User: The target is an EfeO-type cupredoxin-like domain-containing protein from unclassified Nitrospira.

Target sequence: MRMLRALCAGLFLMQAGCGHGVAGSDAPPVREIRIADAVKPDPMFANLGEEIRWTNARSAPVRIGFLTMRLLDELSCEQGVKTLFGEVNDLITIPPGGSISLCFGRAGELKYNVWFEPQNPRGLISPTATVRIEARG

Starting minibinder: SKEERLKIMMKKFKEILEKIRKGEVDYEALAELLDKMTLKEVIEAYKYHMKNASKLKEEDAERVKQILFTLFMIAEEKEAQ

A model of the two together, with the target as the first chain:
Amino acid sequence: MRMLRALCAGLFLMQAGCGHGVAGSDAPPVREIRIADAVKPDPMFANLGEEIRWTNARSAPVRIGFLTMRLLDELSCEQGVKTLFGEVNDLITIPPGGSISLCFGRAGELKYNVWFEPQNPRGLISPTATVRIEARG
Amino acid sequence: SKEERLKIMMKKFKEILEKIRKGEVDYEALAELLDKMTLKEVIEAYKYHMKNASKLKEEDAERVKQILFTLFMIAEEKEAQ
Repeated sequence: MRMLRALCAGLFLMQAGCGHGVAGSDAPPVREIRIADAVKPDPMFANLGEEIRWTNARSAPVRIGFLTMRLLDELSCEQGVKTLFGEVNDLITIPPGGSISLCFGRAGELKYNVWFEPQNPRGLISPTATVRIEARG
Repeated sequence: SKEERLKIMMKKFKEILEKIRKGEVDYEALAELLDKMTLKEVIEAYKYHMKNASKLKEEDAERVKQILFTLFMIAEEKEAQ
């Protein structure tokens, strides 16, 4: 009986399951959104699974607040996001020169705002911006 | 009591949010209310209204969330001071 080969077959199946995270030789494009005096581009167009990266080009921290909760329930990636209790927070601080990234597993329209002066109740807030996430086909 | 105070504060939030649904944002009332609330009270009101915002029409929920985010950030800053 080949117990070692059965273990290798099981390990192969687990490795095949982990193969989802193997970066292909052709990585999908990063959809970059720059936060400076405005949020650009707006709207942003992306496909499912593409990385959407918000970069804070300001010299002070900003906050980004996601208005569309149903998309945050199904993320395939997240970077630079601190979560309460291990969840993606829908209100995220981006330090000066920093960035955050999200990859969505569900198609839809993500709406959000950026607070340029988050401690000021009358501080500058971006117009509501949009990311349109389309199904792959 | 603290629970009665919280109920009063949540009622005041609800009144302000109802005006937001009608397209009226009273920033003076929001600022005044926030000055009287502890961080814990703001967090409780935030959680309550965020949960109920998911039950609103999308446009109404978006407006409500924008204000709730602002209030939460101000409360965090006050606590850090």

Expert: All structures and outcomes here are computed by a structural model, so they are plausible predictions that no measurement has verified.

User: The first round changes the binder's Phe69 to Tyr. In helix 4, it lies against the target's Gly65, Phe66, Asp90, Leu91 and Trp115. What happens?

Expert: Predicted binding is about the same, so the starting design remains the reference. Tyrosine keeps those contacts and adds hydrogen bonds to the backbone of Phe66 and Asp90. These may only repay the cost of taking its hydroxyl out of water.

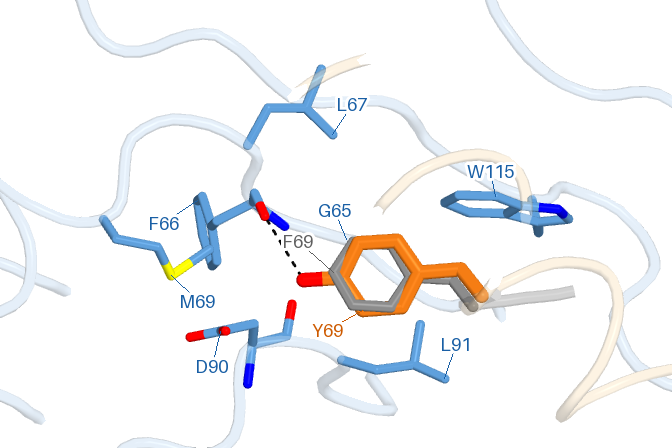
Phe69 to Tyr near the target's Gly65, Phe66, Asp90, Leu91 and Trp115, with the old side chain gray, the new one orange and target residues blue. Dashes in these pictures mark polar contacts in a single prediction; the text goes by what most predictions agree on, which may be fewer bonds.

User: Further along helix 4, Glu76 forms a salt bridge with the target's Arg63. What about Glu76 to Lys?

Expert: The variant is predicted to bind much more weakly, and Glu76 stays. No reliable placement on the target emerges. Putting a positive charge beside Arg63 probably turns attraction into repulsion.

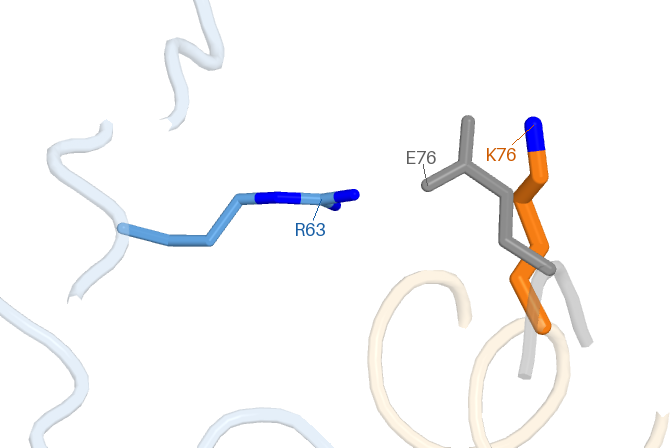
Glu76 to Lys, overlaid on the earlier pose beside the target's Arg63.

User: Next is Ala31 to Met, in helix 2. The alanine has no consistent contact with the target.

Expert: This design is predicted to bind more tightly and becomes the reference. Methionine makes no lasting contact either, so the interface doesn't explain the gain. It might improve packing within the binder.

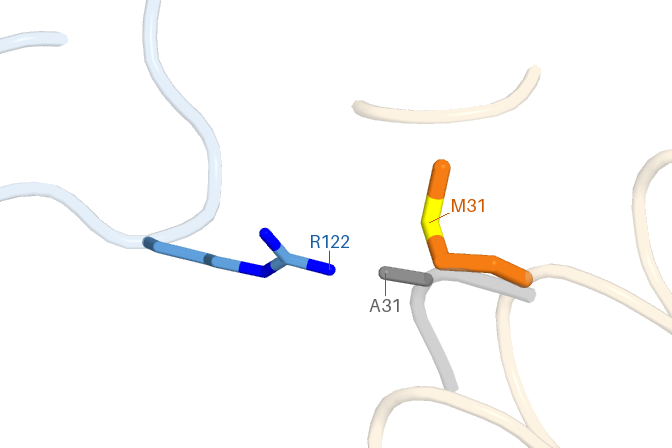
Ala31 to Met, with the target's Arg122.

User: Met73, in helix 4, rests against the target's Arg63, Leu91 and Trp115. How does Met73 to Asp fare?

Expert: Predicted binding is far weaker, with no convincing bound arrangement, and the mutation is dropped. Although Arg63 offers an opposite charge, a short, charged side chain is probably a poor substitute for methionine against the nonpolar Leu91 and Trp115.

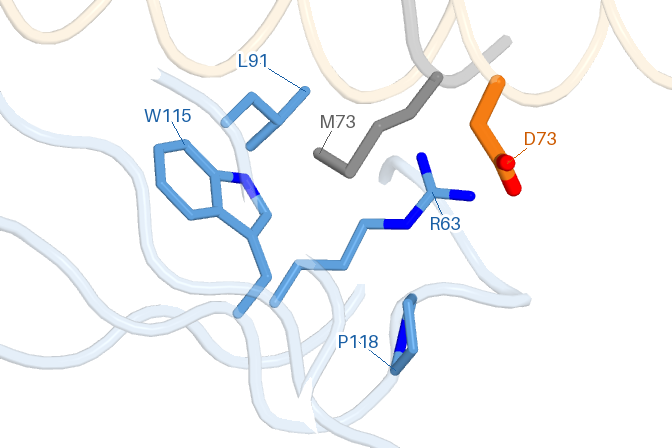
Met73 to Asp, overlaid on the earlier pose near the target's Arg63, Leu91, Trp115 and Pro118.

User: And Tyr27 to Glu? This helix 2 tyrosine only grazes the target's Arg122.

Expert: It is expected to bind much more weakly, so Tyr27 is kept. The model cannot place the variant with confidence. Such a light contact hardly accounts for that, and the ring may instead help hold the binder's own helices together.

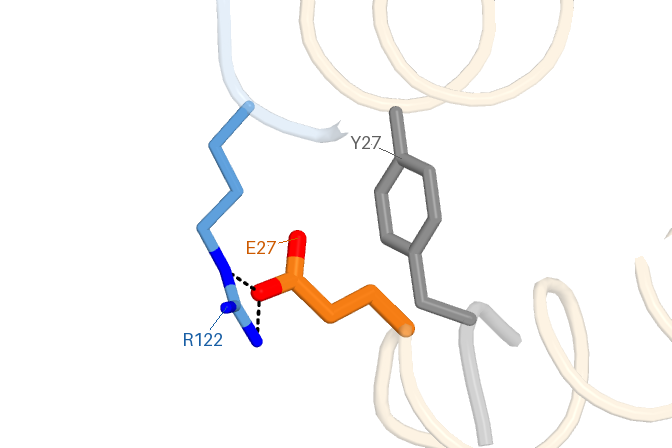
Tyr27 to Glu, with the target's Arg122.

User: Phe72, in helix 4, sits against the target's Val88 and Leu91. What does Phe72 to Asp do?

Expert: Predicted binding hardly changes, and the reference keeps Phe72. Aspartate only brushes Leu91, and the binder shifts position. Its Tyr46 loses the target's Val88 and Asp90, and its Lys47 loses a salt bridge with Glu87. Meanwhile, its Met31 and Asp35 reach the target's Arg122, and its Lys65 meets Met69. These new contacts may offset the losses.

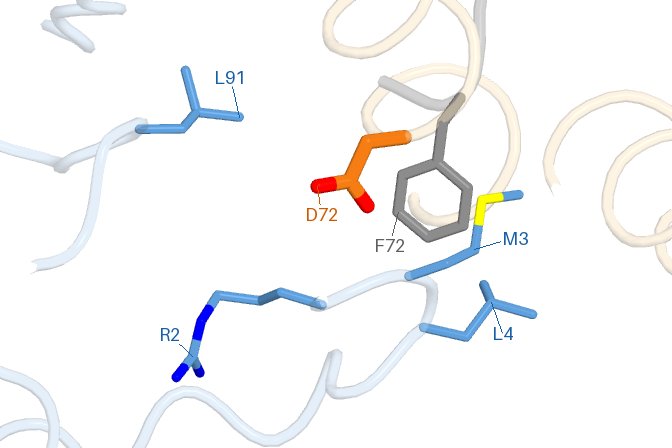
Phe72 to Asp, with the old binder overlaid on the new pose and the target's Arg2, Met3, Leu4 and Leu91 drawn.

User: Back at the residue touching the target's Arg63, Leu91 and Trp115, what about Met73 to Gln?

Expert: This variant is predicted to bind far more weakly, again without a trustworthy pose, and Met73 stays. Glutamine is uncharged and close to methionine in length. Taken with the aspartate result, that suggests the site needs nonpolar character as well as reach.

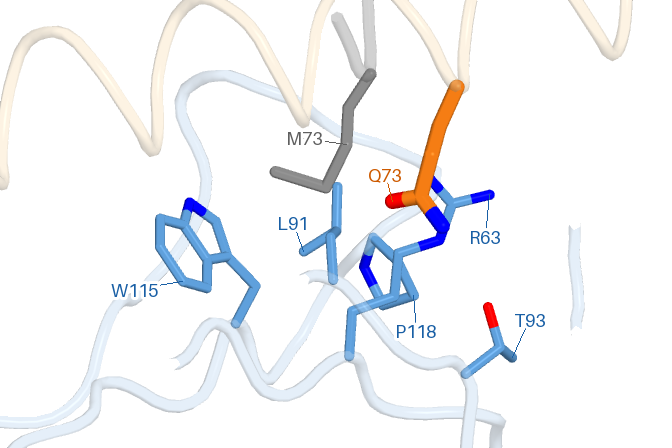
Met73 to Gln, overlaid on the earlier pose near the target's Arg63, Leu91, Thr93, Trp115 and Pro118.

User: Now Phe72 to Leu, replacing the ring that lies against the target's Val88 and Leu91.

Expert: The model predicts tighter binding, and Leu72 joins the reference. Leucine keeps both contacts and adds the target's Leu84 and Phe85, while the binder's Leu39 and Ile43 also settle against Phe85. The hydrogen bond to the target's Thr128 passes from the binder's Gln66 to its Glu62. A smaller hydrophobic side chain may leave room for the loop carrying Phe85 to nestle against the binder.

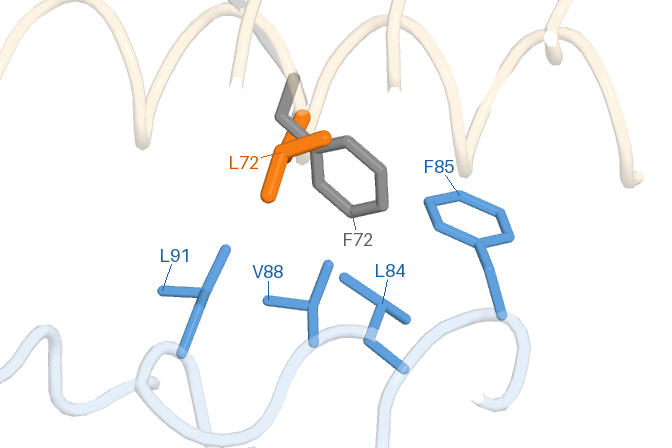
Phe72 to Leu among the target's Leu84, Phe85, Val88 and Leu91.

User: Leu39, in helix 3, now touches the target's Phe85. What follows from Leu39 to Arg?

Expert: It is predicted to bind more weakly and is set aside. Arginine finds no stable partner, and its neighbours in helix 3, Tyr46 and Lys47, lose contacts with the target's Val88, Asp90 and Glu87. The binder's Lys65 gains contacts, including a salt bridge with Asp90, but these apparently cannot make up for a looser helix 3.

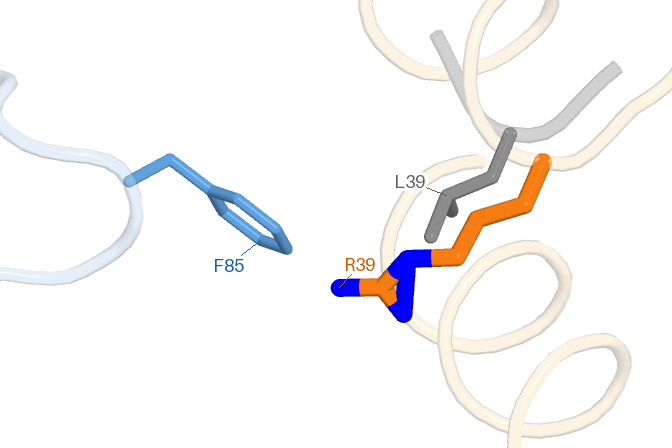
Leu39 to Arg near the target's Phe85, with the old binder overlaid on the new pose.

User: What about Leu72 to Ala, where leucine meets the target's Leu84, Phe85, Val88 and Leu91?

Expert: Much weaker binding is predicted, so Leu72 remains. Alanine loses Val88 and scarcely reaches the others, probably leaving a gap in the hydrophobic patch. Aspartate's poor packing here was tolerated, but that was relative to phenylalanine and came with a shifted pose.

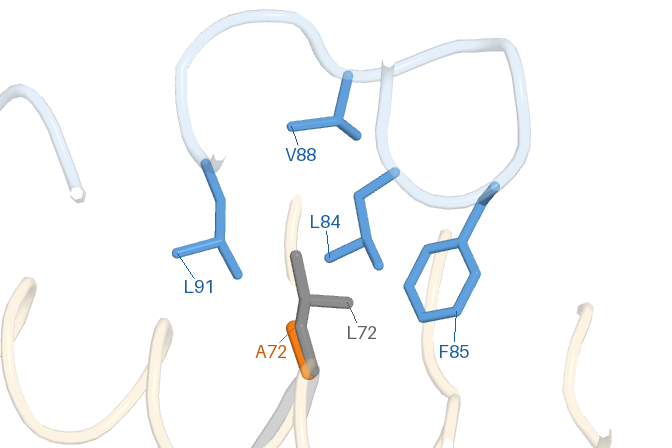
Leu72 to Ala among the target's Leu84, Phe85, Val88 and Leu91.

User: Glu58, in helix 4, makes a salt bridge with the target's Lys111. How does Glu58 to Leu compare?

Expert: The variant is expected to bind more weakly, and Glu58 is retained. Leucine makes no regular contact, so a charge pair is probably given up with no packing to replace it. The binder's Glu62 also loses its hydrogen bond to the target's Thr128, which may contribute.

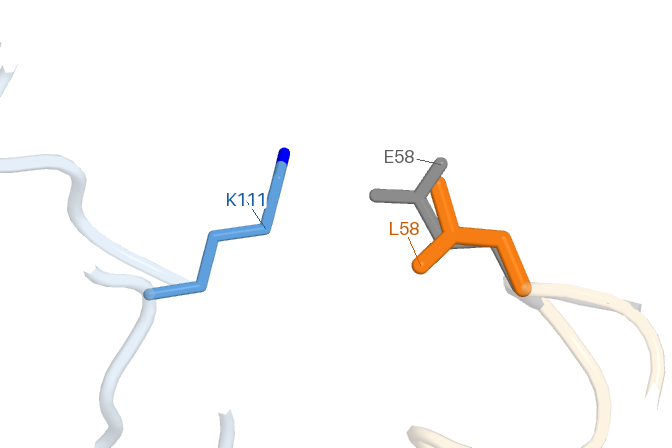
Glu58 to Leu, with the target's Lys111.

User: A helical turn away is Glu62 to Met. This glutamate touches the target's Leu67, forms a salt bridge with Lys111 and hydrogen bonds to Thr128.

Expert: It is predicted to bind much more tightly, making it the new reference. Methionine lies against Leu67 and Lys111, and the binder's Ala53 gains contact with the target's Met69. The binder's Lys65 moves its hydrogen bond from the backbone of the target's Leu67 to that of Phe66.

Both Glu58 and position 62 lose their salt bridges with Lys111, so pairing that charge seems dispensable here. A flexible, nonpolar side chain probably suits Leu67 and the lysine's hydrocarbon stem better than a partly buried acid.

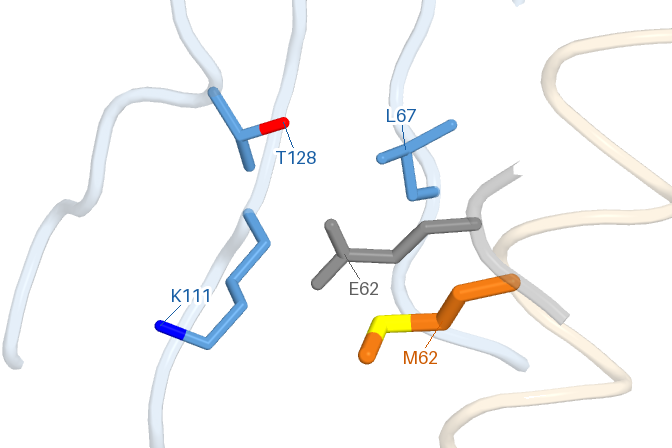
Glu62 to Met beside the target's Leu67, Lys111 and Thr128.

User: What about Asp60 to Asn, at a helix 4 position with no lasting target contact?

Expert: Predicted binding is essentially unchanged, and the reference stands. Asparagine also stays clear of the target, so this charge seems to matter little.

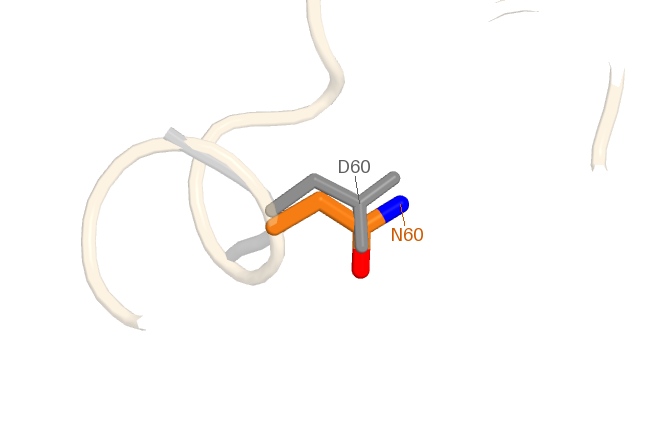
Asp60 to Asn, with no target residue near enough to draw.

User: Leu39 to Arg comes up again, now with Met62 present. The leucine still rests on the target's Phe85.

Expert: This time the design is predicted to bind far more weakly, and Leu39 stays. Arginine again has no steady partner, while the binder's Ile43 loses the target's Glu87 and its Tyr46 loses the hydrogen bond to Asp90. In both backgrounds, leucine appears to help anchor helix 3 on this loop.

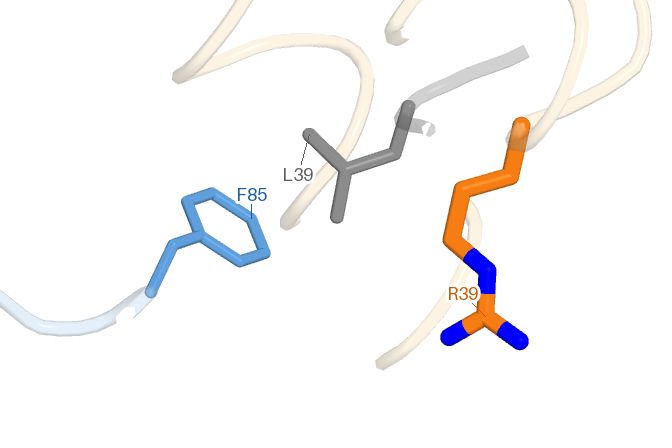
Leu39 to Arg beside the target's Phe85.

User: Its neighbour in helix 3 makes no consistent target contact. What does Lys40 to Glu do?

Expert: The model sees little difference in binding, so Lys40 is kept. Glutamate makes no contact either. The binder's Ile43 and Glu44 move away from the target's Glu87, perhaps trading lost packing for less repulsion between acids.

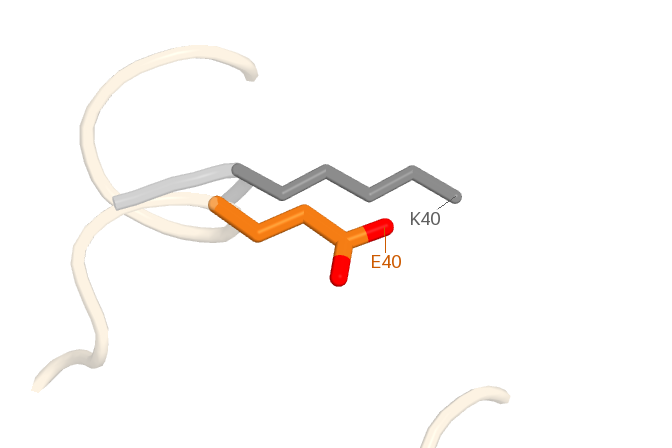
Lys40 to Glu, with no target residue close enough to show.

User: And Leu71 to His? This helix 4 leucine has no steady hold on the target.

Expert: The variant is predicted to bind more tightly and takes over as the reference. Histidine only skims the target's Arg122, but the binder's Thr70 now rests against Pro121, and its Glu44 no longer sits close to the like-charged Glu87. The benefit may be indirect, through a small adjustment in fit.

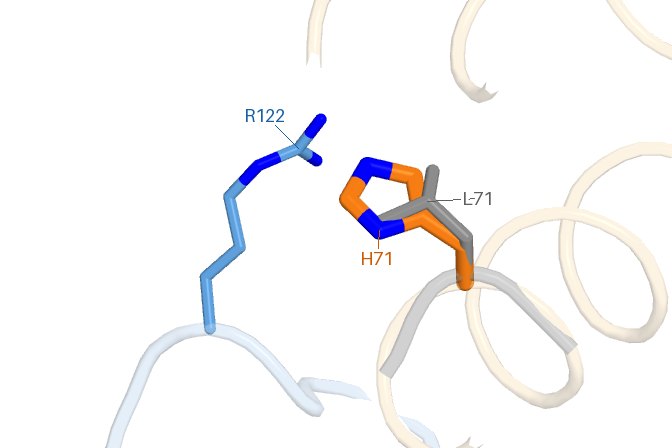
Leu71 to His near the target's Arg122.

User: Leu72 currently contacts the target's Phe85 and Val88. How about Leu72 to Met?

Expert: Predicted binding is about level, so leucine stays. Methionine touches the same residues, although some contacts elsewhere slip. Either medium-sized hydrophobic side chain seems able to fill this space.

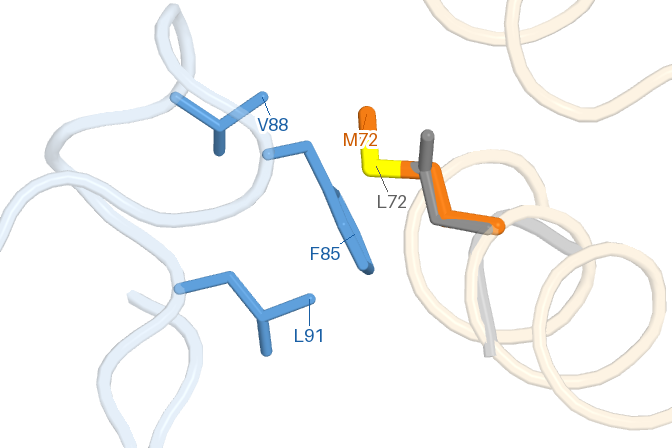
Leu72 to Met near the target's Phe85, Val88 and Leu91.

User: What of Glu76 to Pro? The glutamate pairs with the target's Arg63 and also touches Phe85.

Expert: It is expected to bind much more weakly, and Glu76 is retained. Proline keeps neither contact. The binder's Thr70 also loses the target's Trp115 and Pro121, and its Asp35 loses a salt bridge with Arg122. As with lysine, Arg63 loses its acidic partner, and proline may additionally distort helix 4.

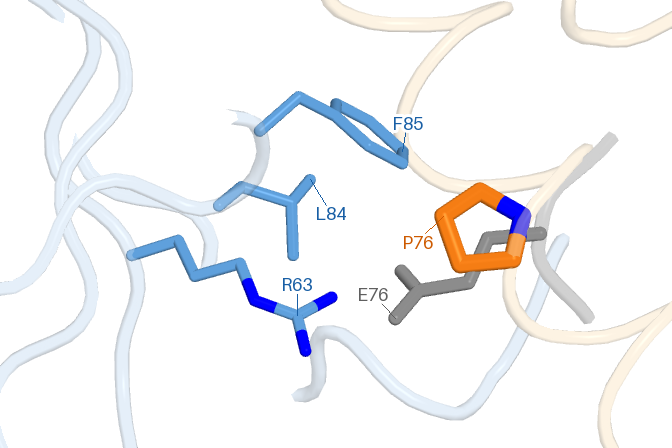
Glu76 to Pro near the target's Arg63, Leu84 and Phe85.

User: Which design comes out best overall?

Expert: The one carrying Ala31 to Met, Phe72 to Leu, Glu62 to Met and Leu71 to His. It is predicted to bind much more tightly than the starting design, with a confidently modelled interface.

Final sequence: SKEERLKIMMKKFKEILEKIRKGEVDYEALMELLDKMTLKEVIEAYKYHMKNASKLKEEDAMRVKQILFTHLMIAEEKEAQ

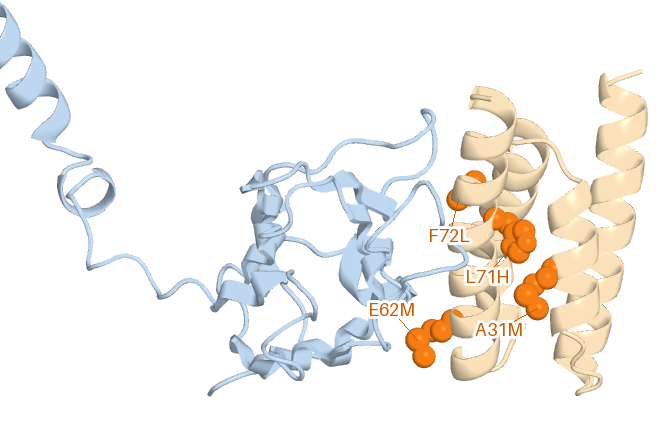
The final complex, with the target pale blue, the binder pale orange and the side chains that differ from the start as orange spheres.

User: What does this target want from a binder?

Expert: The predictions favor a largely hydrophobic face on helix 4. An aromatic ring at 69, either Phe or Tyr, covers the target's Gly65, Phe66, Leu91 and Trp115, and Met73 continues the packing over Leu91 and Trp115. Position 62 favors Met over Glu against the target's Leu67 and Lys111. Position 72 favors Leu or Met against the target's Phe85 and Val88, supported by the binder's Leu39 on Phe85.

Around that core, they favor Glu76 opposite the target's Arg63, and Glu58, which pairs with the target's Arg70 in the final model. The binder's Gln66 and Thr70 hydrogen bond to the target's Asn113 and Trp115, though neither was varied. Tyr27, Met31 and His71 are also preferred, for reasons the contacts leave unclear, while positions 40 and 60 tolerate the changes tried.

The predictions argue against Asp or Gln at 73, Ala at 72, Arg at 39, Lys or Pro at 76, Leu at 58 and Glu at 27. Overall, they favor close nonpolar packing through the middle of the interface, with complementary charges at its edges.